# Nanobody substitutions against cytochrome c oxidase assembly factor 6 homolog

Target sequence: MPAPNANSRQLCYEARDKYYECRDKNPDKTEVCEEFRKMFEKSCLPSWVKHFDRKRVYEEYKKKLNTEGYKLTDE

Starting nanobody sequence: EVQLQASGGGFVQPGGSLRLSCAASGATGNVIGMGWFRQAPGKEREFVSAIDGSGSGTHYYADSVKGRFTISRDNSKNTVYLQMNSLRAEDTATYYCAWFLVDKYGILRSYWGQGTQVTVSS

The target is the metazoan cytochrome c oxidase assembly factor 6 homolog, possibly just one domain of it, and the binder is a 122-residue nanobody. Numbering runs sequentially along each chain and does not follow an antibody scheme. All structures and effects on binding here are computational calls from a predicted interface, not measurements.

The site is mostly helical. The target's Arg54, Val57, Tyr58, Tyr61 and Leu65 form a largely nonpolar helix face with a positive charge at one end. In the starting design, CDR1 meets the Arg54 end, CDR2 hydrogen-bonds to the two tyrosines, and two framework phenylalanines cover Leu65. CDR3 lies across the same helix and reaches a more polar patch at the target's Tyr19, Arg23, Thr30 and Arg37.

Each variant is built on the current lead, initially the starting design, and compared with it.

## CDR3 and the base of CDR1

The first variant combines Tyr105 to His with Ile107 to Phe. The binder's Tyr105 makes backbone hydrogen bonds to the target's Tyr19 and Arg23, while Ile107 rests against the target's Arg23 and Thr30. Modeling suggests that, with both substitutions, the binder roughly retains its affinity. The new residues keep those contacts, and His105 adds a backbone bond to the target's Arg37. Bonds made through the backbone probably leave some freedom in the side chain. Neither substitution is kept.

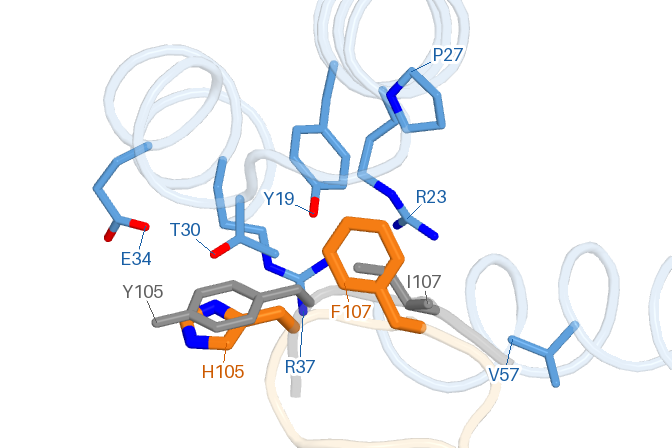
Tyr105 to His and Ile107 to Phe, with old side chains in gray, new ones in orange, and target residues including Tyr19, Arg23, Thr30 and Arg37 in blue. Each close-up shows one of several predicted models, with close polar atoms joined by dashes; the text follows the consensus of the predictions, so the two can differ.

Leu108 to Glu changes a CDR3 residue that lies against the target's Val57, Glu60, Tyr61 and Lys64. This variant is predicted to bind far more loosely and is dropped. No reliable bound arrangement emerges, so there are no new contacts to inspect. A carboxylate would plausibly suit this nonpolar surface poorly, especially beside the target's negatively charged Glu60.

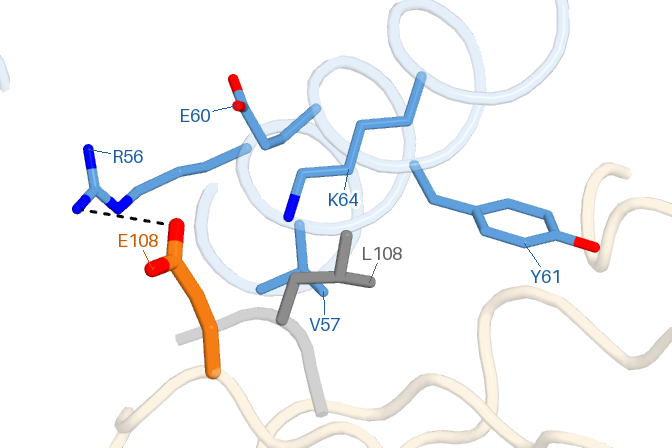
Leu108 to Glu beside the target's Val57, Glu60, Tyr61 and Lys64.

Gly33 to Tyr in CDR1 comes together with Tyr105 to Phe. The glycine only grazes the target's Tyr61, and the original tyrosine has its backbone bonds to the target's Tyr19 and Arg23. The variant shows greatly reduced predicted binding and is set aside. The nanobody cannot be placed with confidence. A large ring replacing glycine is the likelier cause, since position 105 has already accepted histidine, but the two effects are not separated.

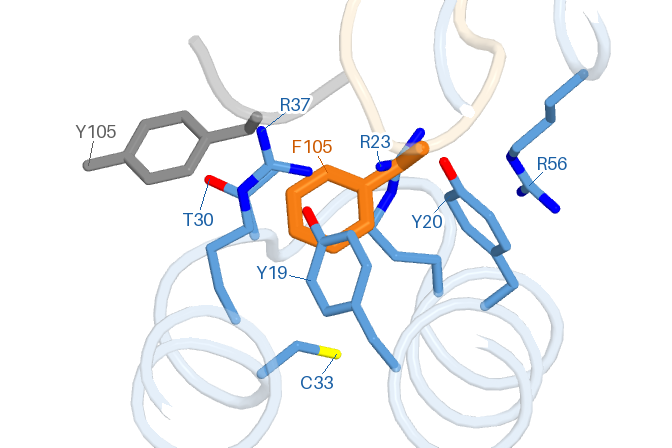
Tyr105 to Phe, laid onto the earlier design's pose, near the target's Tyr19, Arg23 and Arg37.

## CDR1, CDR2 and the tyrosine pair

Asp52 to Thr alters the CDR2 residue that hydrogen-bonds to the target's Tyr58 and Tyr61. Binding is expected to decrease relative to the current lead, so aspartate stays. Threonine leans on Tyr58 without making either bond, the nanobody shifts, and the binder's Tyr60 loses its own bond to that tyrosine. A new backbone bond from the binder's Ile51 to the target's Tyr61 apparently cannot replace a carboxylate suited to accepting bonds from two hydroxyls.

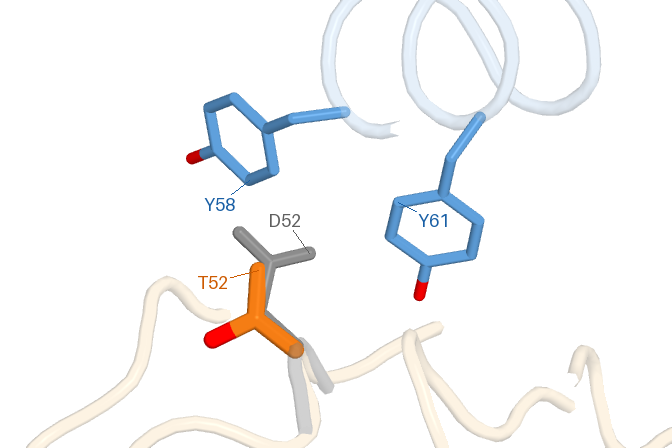
Asp52 to Thr, with the old binder laid onto the new pose, beside the target's Tyr58 and Tyr61.

Ile32 to Phe is paired with Leu108 to Arg. The isoleucine sits on the target's Tyr58 and Tyr61, and the leucine on its Val57, Glu60, Tyr61 and Lys64. Together they push predicted binding sharply downward, and neither is kept. No dependable complex results. Both replace a medium-sized aliphatic side chain with a larger one, so crowding at either position could be responsible, as could the added charge.

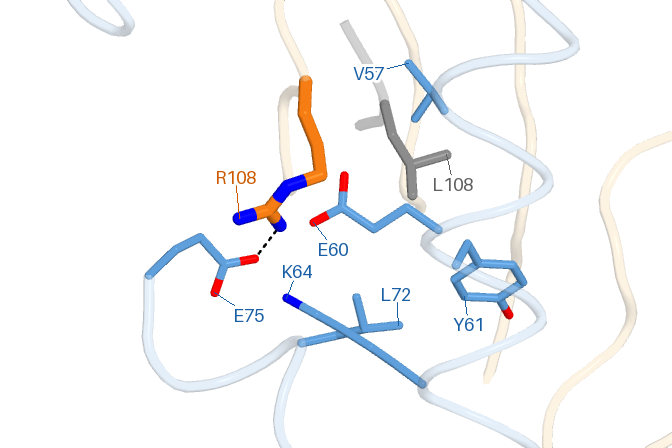
Leu108 to Arg near the target's Val57, Glu60, Tyr61 and Lys64.

Val31 to Thr changes a CDR1 residue with a backbone hydrogen bond to the target's Arg54. When it is introduced, predicted binding improves, and this variant becomes the current lead. Threonine keeps the same bond, while the binder's Leu108 loses touch with the target's Lys64. These contacts do not explain the gain. A hydroxyl in place of a methyl may simply suit a position near water.

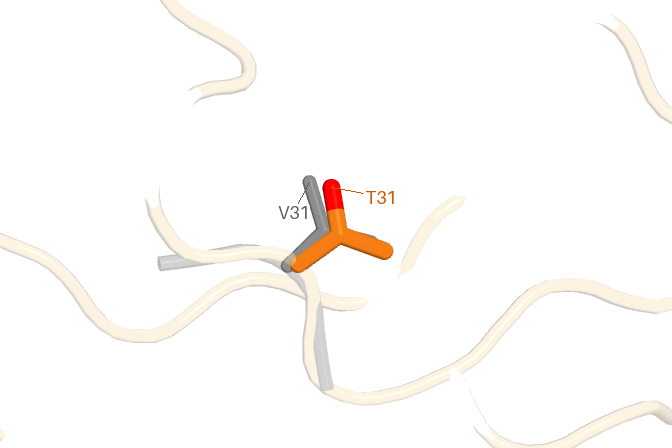
Val31 to Thr, with no target residue close enough to be drawn.

## The polar patch and the helix face

Tyr105 to Leu removes an aromatic ring at a position that, in the current lead, makes backbone bonds to the target's Tyr19, Arg23 and Arg37. Modeling suggests that affinity stays about the same, and the lead is unchanged. Leucine preserves the bonds and lies against Arg37, and the binder's Gly106 gains a backbone bond to the target's Arg23. Again the backbone seems to matter more here than the side chain.

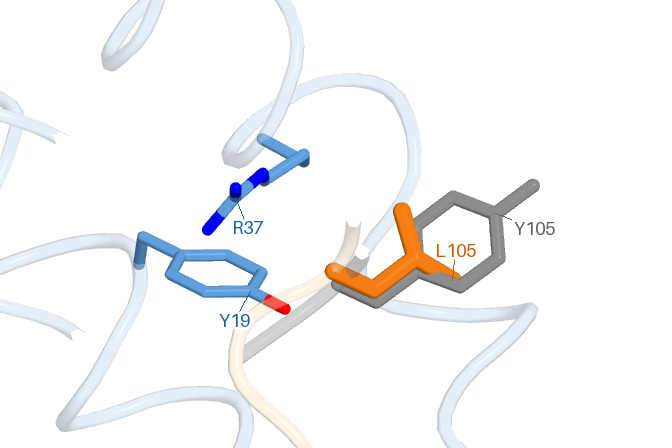
Tyr105 to Leu beside the target's Tyr19 and Arg37.

Val102 to Leu lengthens a CDR3 side chain nestled among the target's Asp53, Arg54 and Val57. The variant is computed to bind much more loosely and is dropped. Leucine still touches Asp53 and Val57 but no longer Arg54, which also loses its backbone bond with the binder's Thr31. The space appears to fit valine closely, so that even one extra carbon and a different branch point disturb the neighbors.

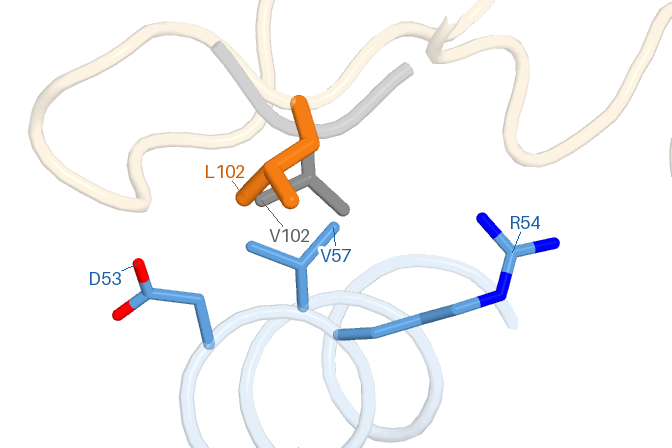
Val102 to Leu among the target's Asp53, Arg54 and Val57.

Asp52 to Val puts a nonpolar side chain where aspartate hydrogen-bonds to the target's Tyr58 and Tyr61 and also rests against Tyr58. This variant shows reduced predicted binding and is not kept. Valine touches both rings but cannot bond to their hydroxyls, and the bond from the binder's Tyr60 to the target's Tyr58 disappears again. Taken with the threonine result, this suggests that packing is no substitute for the polar network.

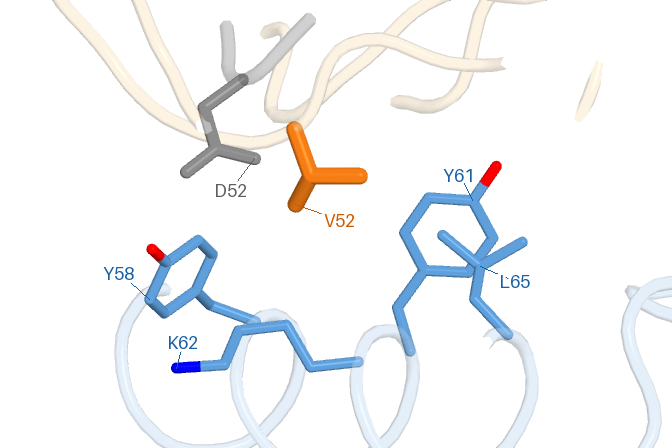
Asp52 to Val near the target's Tyr58, Tyr61, Lys62 and Leu65.

Met34 to Pro affects a residue at the end of CDR1 that has only marginal contact with the target's Tyr61. Binding is expected to fall far below that of the current lead, so methionine stays. The prediction yields no trustworthy placement. Residue 34 typically points into a nanobody's core, and proline lacks a backbone amide hydrogen, so the damage may lie in the strand that supports the loop.

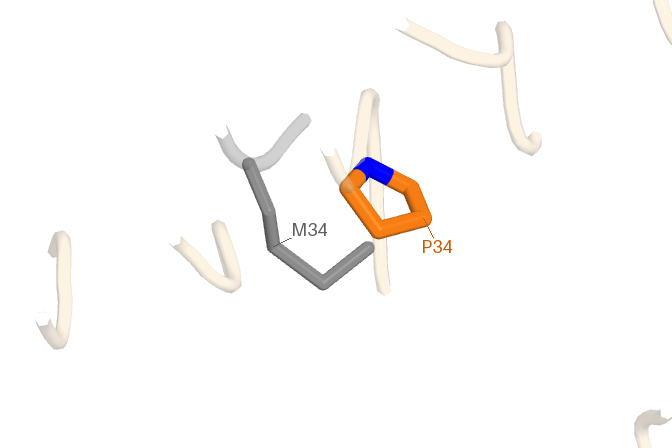
Met34 to Pro, with no target residue near enough to be shown.

Leu108 to Tyr places an aromatic ring where leucine now meets the target's Val57, Glu60 and Tyr61. The substitution drives predicted binding steeply downward and is discarded. Once more, no convincing complex emerges. Tyrosine is uncharged, so charge alone cannot account for the losses at this position, and leucine's size and shape probably matter too.

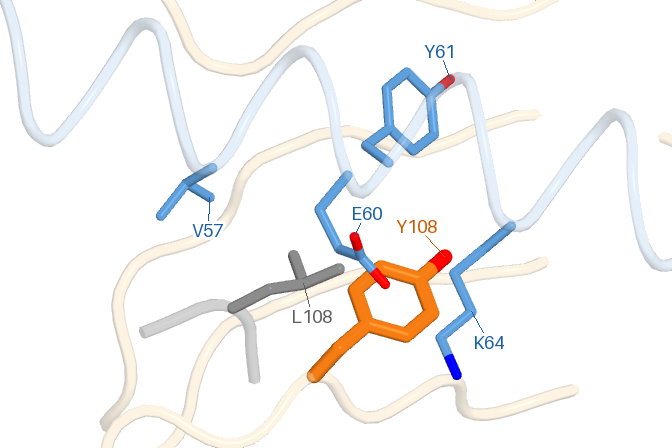
Leu108 to Tyr beside the target's Val57, Glu60, Tyr61 and Lys64.

## CDR3 from the target's tail to Arg23

Tyr105 to Leu is now combined with Ser110 to Thr. The tyrosine makes backbone bonds to the target's Tyr19, Arg23 and Arg37, whereas the serine has no consistent target contact. With both introduced, predicted binding improves, and the pair joins Thr31 in the current lead. Leu105 behaves as before. Thr110 hydrogen-bonds to and lies against Tyr70 in the target's tail, and the binder's Arg45 gains contact with the target's Leu72. Because Leu105 alone made little difference on the same lead, the gain probably comes from Thr110, at least in this pairing. Threonine retains serine's hydroxyl and adds a methyl that can meet a ring.

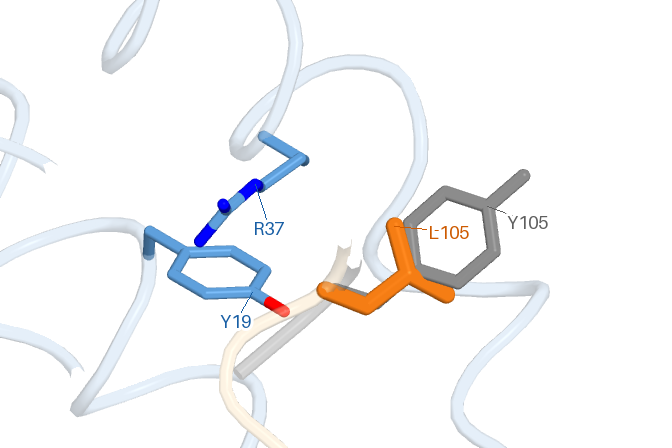
Tyr105 to Leu in the paired variant, beside the target's Tyr19 and Arg37.

Phe100 to Tyr adds a hydroxyl to a CDR3 ring that sits among the target's Tyr61, Leu65 and Tyr70. Modeling suggests a large loss of affinity, so phenylalanine stays. The tyrosine hydrogen-bonds to the target's Glu68 and trades contact with Tyr70 for Lys64. Farther along the helix, the binder's Asn30 and Thr31 both lose their bonds to the target's Arg54. Accommodating the hydroxyl seems to cost more at CDR1 than the new bond returns.

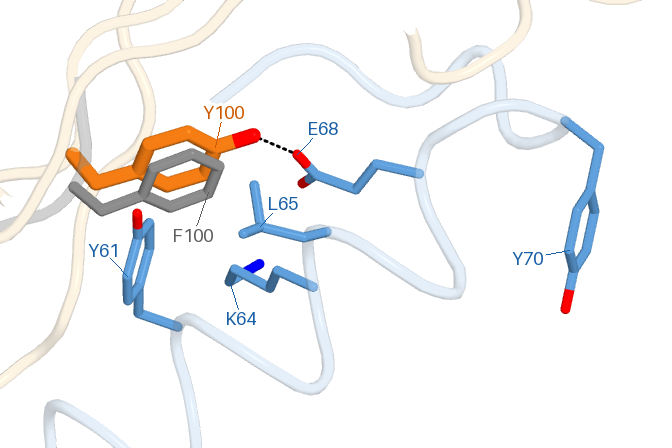
Phe100 to Tyr among the target's Tyr61, Lys64, Leu65, Glu68 and Tyr70.

Ile32 to Val comes with Val102 to Pro. In the current lead, Ile32 touches the target's Arg54, Tyr58 and Tyr61, and Val102 touches its Asp53, Arg54 and Val57. The variant is predicted to bind far more loosely and is dropped. The nanobody shifts, proline reaches only Val57, and the target's Arg54 loses contact with both positions, along with its bonds to the binder's Asn30 and Thr31. Releasing that arginine is a plausible cause, though neither substitution can be singled out.

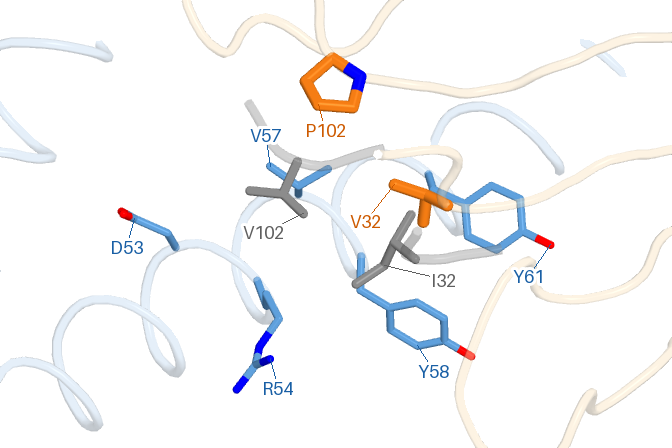
Ile32 to Val and Val102 to Pro along the target's Asp53, Arg54, Val57, Tyr58 and Tyr61.

Ile107 to Tyr enlarges the CDR3 side chain resting on the target's Arg23 and Thr30. The variant shows improved predicted binding and becomes the current lead. Tyrosine has the same partners, and the binder's Leu108 gives up contact with the target's Tyr61, so the contacts offer no clear explanation. An aromatic ring can pair well with arginine, but phenylalanine brought no clear gain alongside His105. The hydroxyl or the different surrounding sequence may therefore matter.

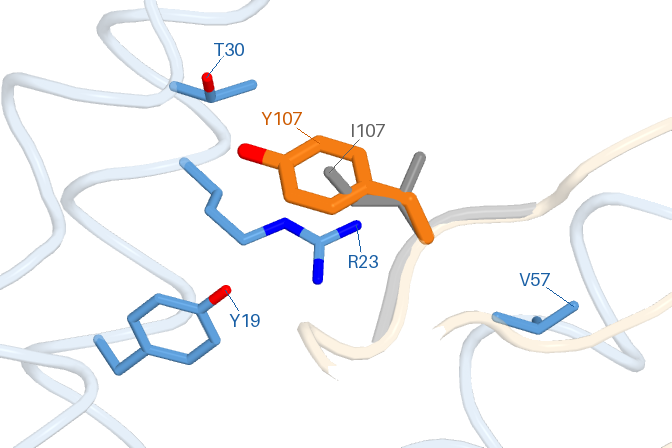
Ile107 to Tyr near the target's Tyr19, Arg23, Thr30 and Val57.

Gly106 to Thr adds a side chain where glycine makes a backbone bond to the target's Arg23. Binding is expected to decrease greatly relative to the current lead, and glycine stays. Threonine keeps that bond, adds another to Arg23 and touches the target's Asp53. However, the nanobody shifts: its Val102 leaves the target's Asp53 and Arg54, and its Lys104 loses a backbone bond to the target's Arg37. The loop probably depends on glycine's small size or backbone freedom.

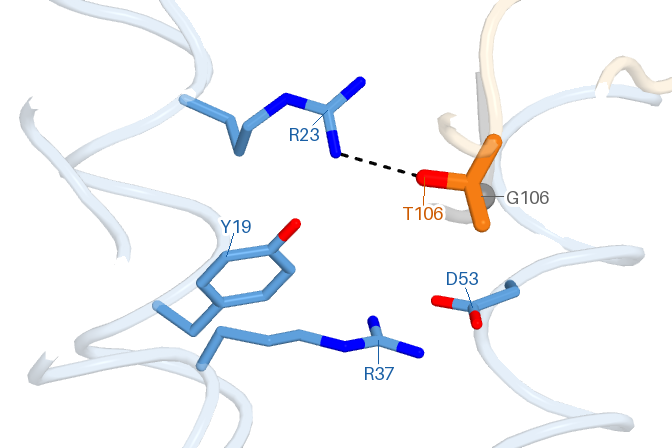
Gly106 to Thr among the target's Tyr19, Arg23, Arg37 and Asp53.

## The whole interface

The best design carries Val31 to Thr, Tyr105 to Leu, Ile107 to Tyr and Ser110 to Thr. It is predicted to bind far better than the starting nanobody, with moderate confidence in the modeled interface.

Final sequence: EVQLQASGGGFVQPGGSLRLSCAASGATGNTIGMGWFRQAPGKEREFVSAIDGSGSGTHYYADSVKGRFTISRDNSKNTVYLQMNSLRAEDTATYYCAWFLVDKLGYLRTYWGQGTQVTVSS

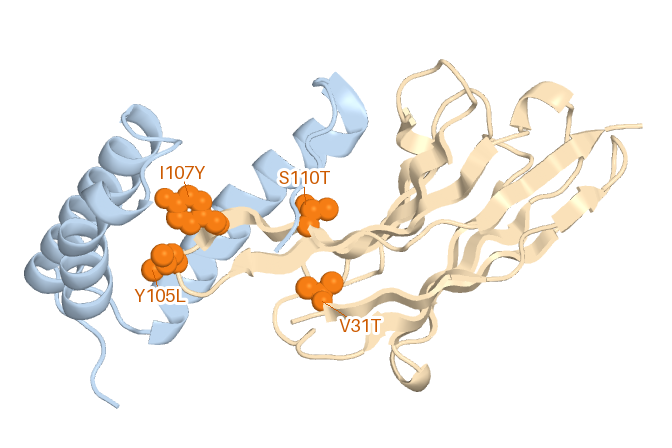
The whole final complex, with the target in pale blue, the binder in pale orange and the side chains that differ from the start as orange spheres.

The predictions favor a binder that covers the target's helix with closely fitting nonpolar side chains: Ile32, Phe100, Val102 and Leu108, supported by Phe47 and Ala50. They favor a carboxylate at binder position 52 for the target's Tyr58 and Tyr61, and CDR1 hydrogen bonds to its Arg54, with threonine preferred over valine at position 31.

At the polar patch, the binder's backbone at positions 104 to 106 supplies the hydrogen bonds. Position 105 accepts tyrosine, histidine or leucine, and tyrosine is favored at 107. Threonine is favored at 110, although its contact with the target's Tyr70 does not persist in the final model.

The predictions argue against charge or extra bulk at binder position 108, a longer side chain at 102, a hydroxyl on the ring at 100, loss of the carboxylate at 52, proline at 34 and threonine in place of Gly106. A new contact tends not to pay when it comes at the expense of the existing hold on the target's Arg54 or its tyrosine pair.